# Designing a minibinder against XisI

The target is XisI, the DNA element excision controlling factor from Cyanophyceae.

Target sequence: MDKLTEYSAIIRRILAEYVQLCNHRPNQDIETFLIVDEPNGHYIWMNLGWQKGDRITGMTVYIRLQNGKICIEEDWTENGIANDLVGAGINKEDIVLAFHEPKMRQYTDFAAAS

Starting binder sequence: SEAARRIRRFLERLIREFNSMLGGYLEKNPDASPEDVADFISELAQPMLSRFIQWLRILARQQ

Here is the predicted structure of the unmutated complex.
């Protein structure tokens, strides 16, 4: 299995596990699911619904797999999704915290360039 | 409470990210003046605080 296929599988597994945990105690007003565009490398943990009269629509995590790099575009998780990816065997040098401005990425423990 | 536990956990993540990035800055800029460090901290902290506040409002809607 090449690196791209391995990374894609790890990303899908970790996000699916989170989605499954959200659905373990379902909020009947909020639907949580995974959106995958595999050919273009987009992985989204999405939430939709209504709560207390407010429209809930948004992503908790958005990951792009681009040029062998895992670009984390959105991460609202409590522990940081990058830590889960490293724990699953992904090299830190292949992860970009893309929710930071490009000039700030060099100061992270992860890759600066996507 | 569960809300308090979640808030503490997210804050701990932000603090770890802040400390890591400040450490990276100081390592790459050993000659940084206190003013340089203050400017960097301002650039780092403002978006983090905004994200934390936005996250809190999202959490409040889910309660």
């Amino acid at each position: 299995m090449d690196k791209l296929t391995e990374y894609s599988a790890i990303i899908r597994r970790i996000l699916a596990e989170y989605v499954q945990l959200c659905n373990h105690r379902p909020n009947q007003d909020i639907e949580t699911f995974l959106i995958v565009d595999e050919p273009n490398g987009h992985y989204i943990w999405m939430n939709l619904g209504w709560q207390k009269g407010d429209r809930i629509t948004g992503m908790t995590v958005y990951i792009r797999l681009q040029n062998g790099k895992i670009c984390i575009e959105e991460d609202w998780t409590e522990n940081g999704i990058a830590n889960d990816l490293v724990g699953a065997g992904i090299n830190k040098e292949d992860i970009v915290l893309a929710f930071h401005e490009p000039k700030m990425r060099q100061y992270t423990d992860f890759a600066a360039a996507s | 409470s569960e809300a308090a536990r979640r808030i503490r956990r997210f804050l701990e993540r932000l603090i770890r990210e802040f400390n890591s990035m400040l450490g990276g800055y100081l390592e790459k800029n050993p000659d940084a003046s206190p003013e340089d460090v203050a400017d960097f901290i301002s650039e780092l902290a403002q978006p983090m605080l905004s994200r934390f506040i936005q996250w809190l409002r999202i959490l409040a809607r889910q309660q």

Every structure and binding outcome here is a computed prediction, and nothing has been measured.

## Candidate 1

With R13Y, binding is expected to increase relative to the starting design. In helix 1, binder R13 forms a salt bridge with target D75 and hydrogen bonds to the backbone of target D75 and T77. Tyrosine gives these up but still lies against target E78, N79 and G80. Binder I58 also reaches target W76 as binder F10 leaves it. The lost polar bonds do not explain a gain, though this patch may suit a neutral side chain. This candidate becomes the working design.

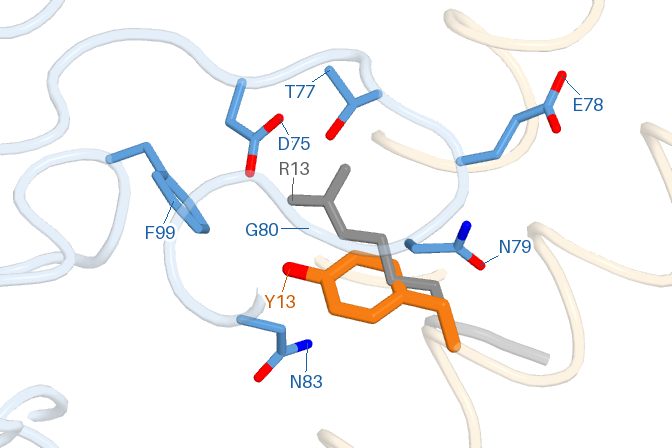
Binder R13Y, with the old side chain gray, the new one orange, and target residues including D75, E78, N79 and G80 blue. Throughout, dashed lines are the polar contacts of just the one model drawn; the description keeps to bonds found in a majority of the models.

## Candidate 2

Together, Y13D and R51W make the binder's predicted binding worse. Binder D13 loses the tyrosine's contacts, perhaps because it is short and negative near acidic target D75 and E78. In helix 2, binder W51 still meets target W76 and F99, but the backbone hydrogen bond moves from target D75 to T77. Either replacement could be responsible, and neither is kept.

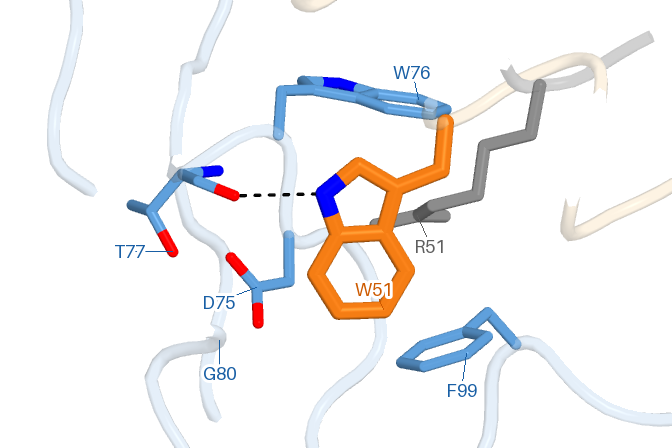
Binder R51W with target D75, W76, T77, G80 and F99.

## Candidate 3

If the binder takes on R9K, S20T, G24A and S42R, its engagement with the target is predicted to be enhanced. Binder K9 retains the salt bridge to target E78, while binder T20 loses serine's hydrogen bond to target D109. Binder A24 rests against target Y107, which glycine only grazes, and position 42 makes no lasting contact either way. Alanine's added methyl and preference for helices offer a plausible explanation, but its effect is not isolated. All four replacements carry forward.

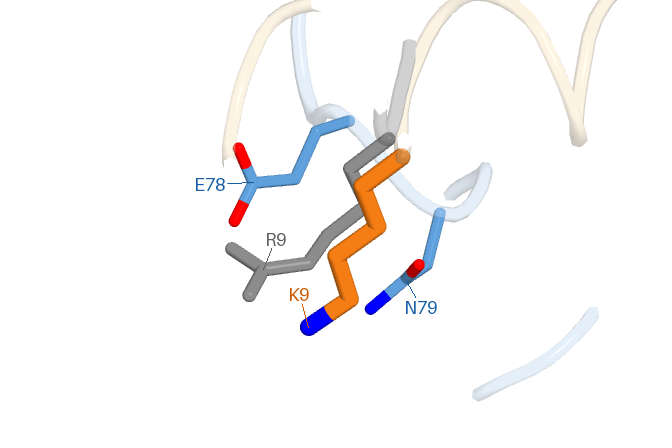
Binder R9K beside target E78 and N79.

## Candidate 4

As for P47I, the binder ends up binding better in the prediction. Proline at this helix 2 position has no stable hold on the target, whereas isoleucine settles against target M104, which binder L44 now leaves. The gain may come from this hydrophobic contact, from removing a proline that strains the helix, or from both. P47I joins the working design.

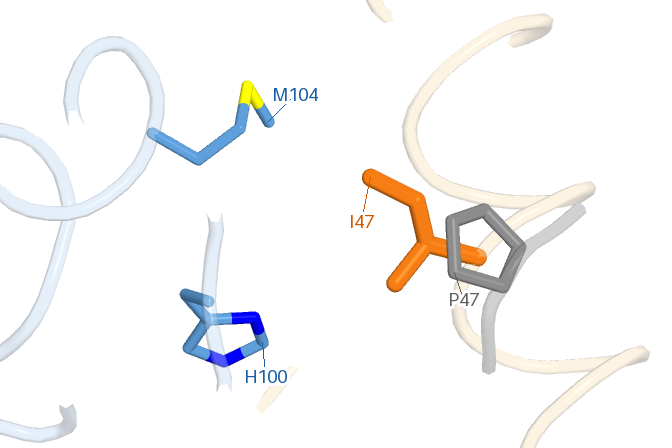
Binder P47I with target H100 and M104.

## Candidate 5

Were the binder to take on D36E and W55Y, the expected result would be an improvement in binding. Both sit in helix 2, where position 36 stays out of the interface. Binder W55 lies against target W76 and hydrogen bonds to its backbone. Tyrosine keeps the packing but instead hydrogen bonds to target E78, and binder F10 regains target W76. A smaller ring with a hydroxyl may suit this aromatic and acidic patch, although D36E could contribute. Both are kept.

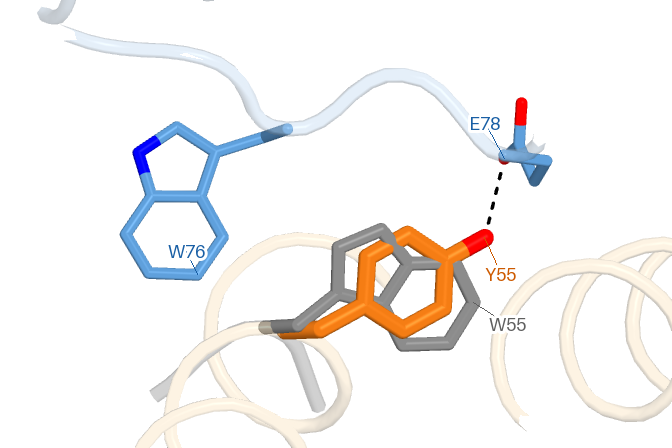
Binder W55Y beside target W76 and E78.

## Candidate 6

If K9R, F40D, L44V and R51F are made, the binder is predicted to bind far worse. It cannot be placed reliably, so only the old contacts offer clues. F40D puts a charge where the binder's ring covers target M104 and Y107, and L44V shortens a side chain at the fringe of that patch. R51F removes the group that hydrogen bonds to the backbone of target D75. Disturbing both regions plausibly explains the size of the loss. The working design stands.

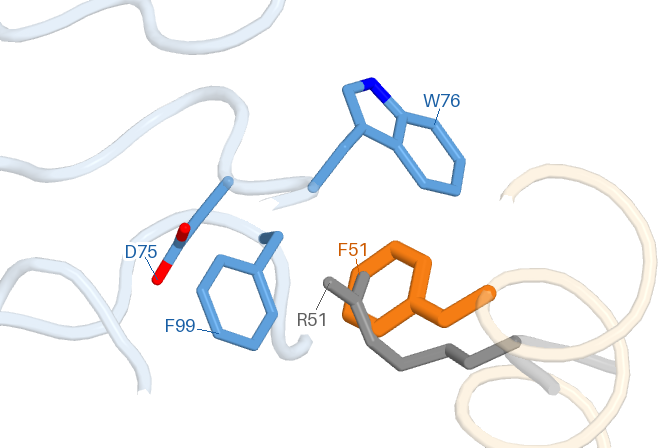
Binder R51F with target D75, W76 and F99.

## Candidate 7

Once R6Q, F10V, M21L and R61K are introduced, binding is expected to fall far below that of the working design. The modelled placement is too uncertain to show new contacts. Beforehand, binder R6 forms a salt bridge with target E78, binder F10 covers target W76 to E78, and binder R61 meets target I56. Binder M21 nestles among target H100, M104, Y107 and T108. Shorter, branched side chains may fit poorly at positions 10 and 21, but no single cause can be assigned. All four are dropped.

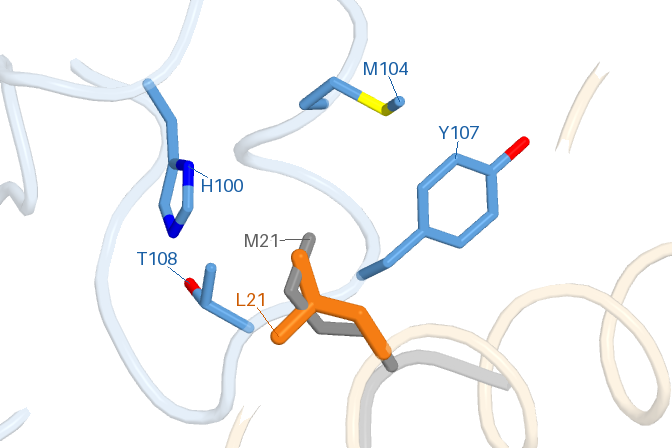
Binder M21L with target H100, M104, Y107 and T108.

## Candidate 8

The combination of K9R, T20E, A24G and Q62E makes modelled binding worse. Binder R9 keeps the contact with target E78, but binder E20 brings a negative charge close to target D109. Binder G24 only brushes target Y107, and binder E62 loses glutamine's contact with target I30. Repulsion and reduced packing are both reasonable suspects. The working design is unchanged.

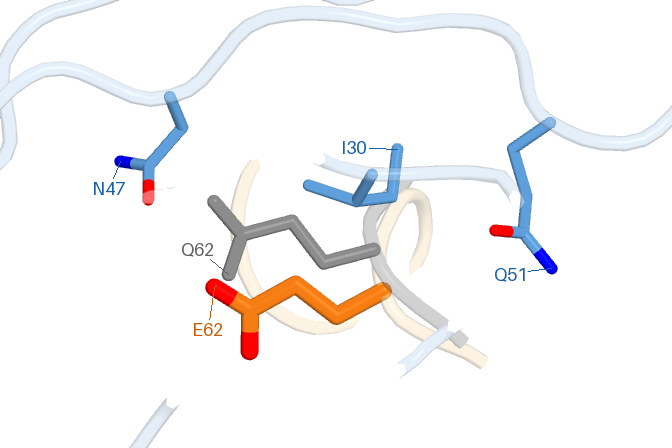
Binder Q62E with target I30, N47 and Q51.

## Candidate 9

If the binder takes on F10H, T20H, R51Y and R61T, its engagement is predicted to be severely impaired. Binder H10 hydrogen bonds to the backbone of target E78 but leaves target W76 and T77. Binder Y51 loses the bond to target D75, and binder Y55 slips off target W76. Binder H20 reaches target T108, and the backbone of binder T61 bonds to target Q51, but these additions apparently cannot offset the thinner packing around target W76. None is kept.

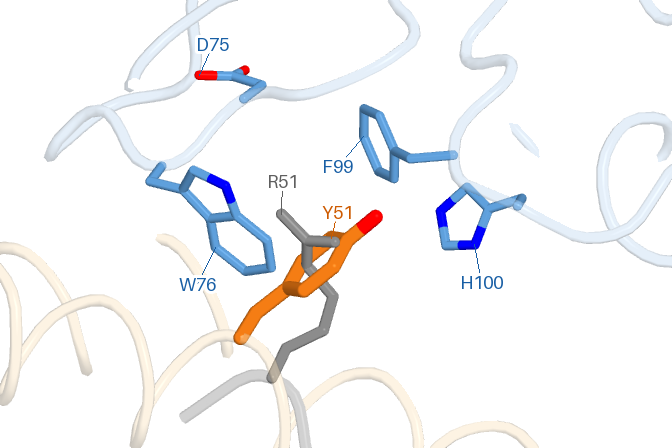
Binder R51Y with target D75, W76, F99 and H100.

## Candidate 10

As for F10M, R51W, I58L and R61V, the binder ends up with weaker predicted binding. Binder L58 and V61 preserve the contacts with target W76 and I56, respectively. Binder M10, however, reaches only target E78, and binder W51 meets target W76 and F99 without arginine's bond to the target D75 backbone. Positions 10 and 51 are the likelier causes, though neither is tested alone. The candidate is set aside.

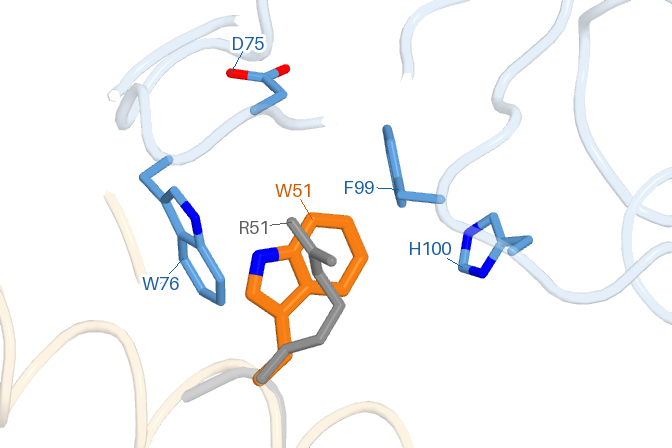
Binder R51W beside target D75, W76, F99 and H100.

## Candidate 11

Were the binder to take on Y13N, the computed result would be little change in binding. Asparagine only skims target E78, N79, G80 and N83, and binder M21 loses target H100. The tyrosine ring's packing therefore seems dispensable, suggesting that the earlier gain here owes more to removing arginine. The working design keeps Y13.

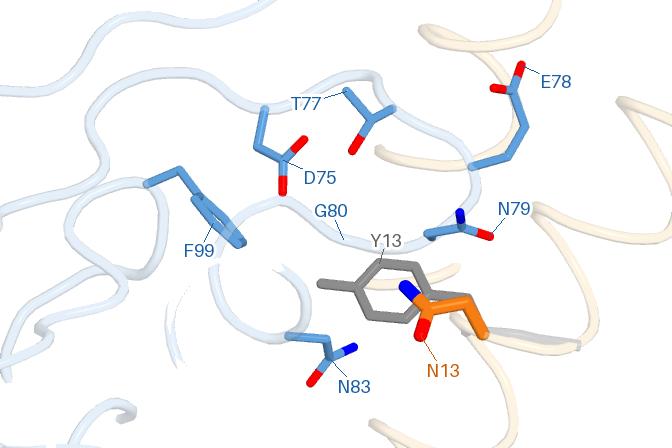
Binder Y13N with target residues including E78, N79, G80 and N83.

## Candidate 12

If K9R is made alone, the binder is expected to bind about equally well. Both long, positive side chains lie against target E78. This suggests that K9R is not the main cause of the losses in candidates 6 and 8, nor its reverse the source of the gain in candidate 3. Binder K9 stays.

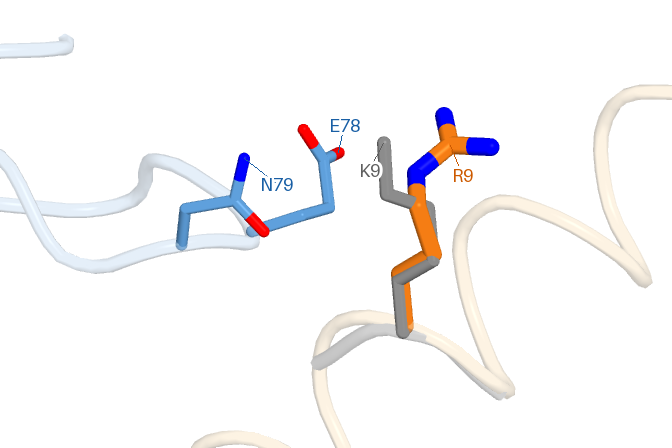
Binder K9R with target E78 and N79.

## Candidate 13

Once P34A is introduced, binding is expected to stay roughly level with the working design. Neither residue at this helix 2 position makes lasting contact with the target, so removing a proline does not appear to be a benefit in itself. Binder P34 is retained.

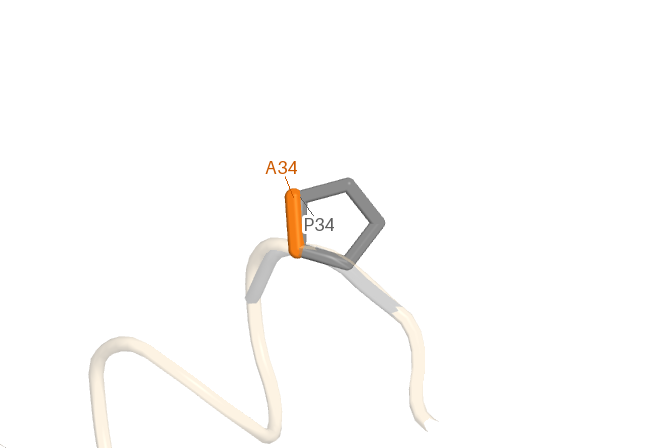
Binder P34A, with no target residue near enough to be drawn.

## Candidate 14

The replacement K9S makes the binder's predicted binding much the same. Serine still touches target E78, while binder Q62 loses target I30. Position 9 seems to need neither length nor positive charge, perhaps because binder R6 already pairs with target E78. The replacement is not carried forward.

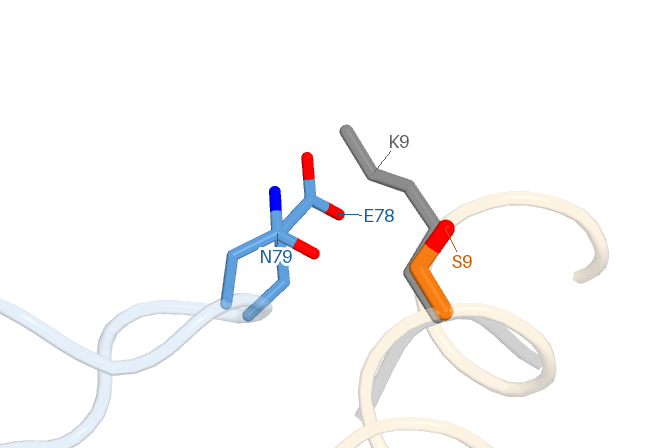
Binder K9S beside target E78 and N79.

## Candidate 15

If the binder takes on Q54R and Q62E, its engagement is expected to be impaired. Binder R54 stays against target W76 and adds a salt bridge to target E74, but binder R51 loses its bond to the target D75 backbone. Binder E62 leaves target I30 and only grazes target N27 and Q51. The new salt bridge apparently does not repay these losses, and neither replacement is kept.

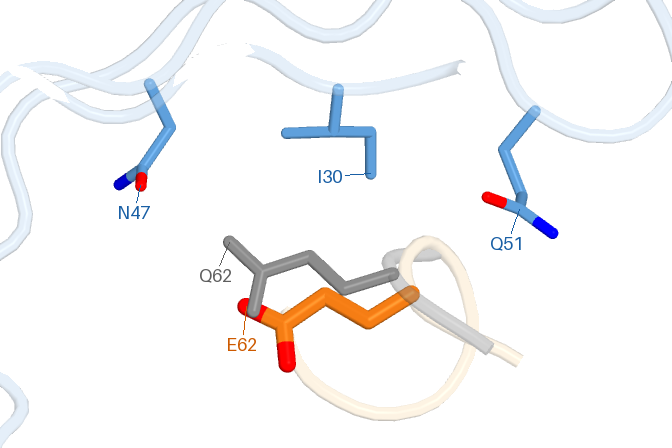
Binder Q62E shown with target I30, N47 and Q51.

## Candidate 16

As for T20V, the binder ends up binding about as well as before in the prediction. Valine resembles threonine in shape and likewise rests against target D109, so the hydroxyl appears unnecessary. The working design keeps T20.

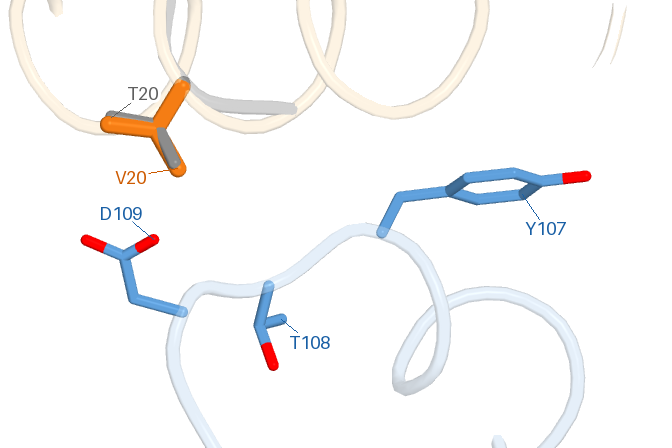
Binder T20V with target Y107, T108 and D109.

## The final design and what XisI favors

The best design is candidate 5, which carries R9K, R13Y, S20T, G24A, D36E, S42R, P47I and W55Y. It is predicted to bind far better than the start, and its interface is modelled with confidence.

Final binder sequence: SEAARRIRKFLEYLIREFNTMLGAYLEKNPDASPEEVADFIRELAQIMLSRFIQYLRILARQQ

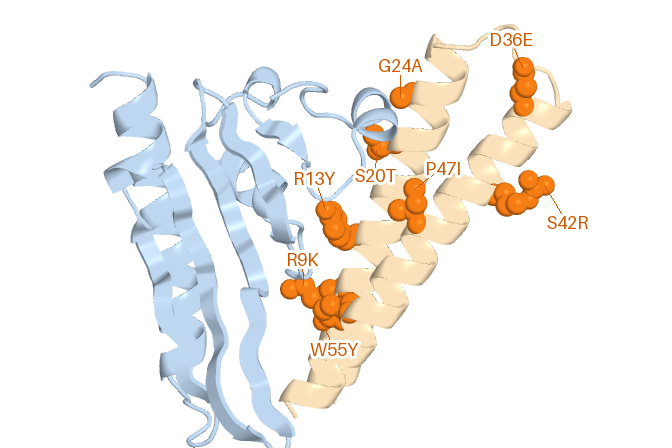
The final complex, with the target pale blue, the binder pale orange, and side chains that differ from the start as orange spheres.

The predictions favor a binder that covers two patches. Around target D75 to E78, they favor aromatic binder F10 and Y55, with binder Q54 and I58 also against target W76 and binder R6 paired with target E78. Arginine appears preferable at binder position 51, where it can both pack and donate a hydrogen bond. Every candidate that replaces binder F10 or R51 fares worse, though always alongside other replacements.

Around target M104 and Y107, the predictions favor nonpolar or aromatic side chains, supplied by binder M21, A24, Y25, F40 and I47. Of these, only I47 has its benefit shown in isolation.

Other binder positions look more permissive. Position 9 accepts lysine, arginine or serine, position 13 neutral tyrosine or asparagine, and position 20 threonine or valine. On the less certain evidence of combined replacements, the predictions favor avoiding acidic residues at binder positions 13, 20, 40 and 62, aromatic rings at 51, and changes that thin the packing around target W76.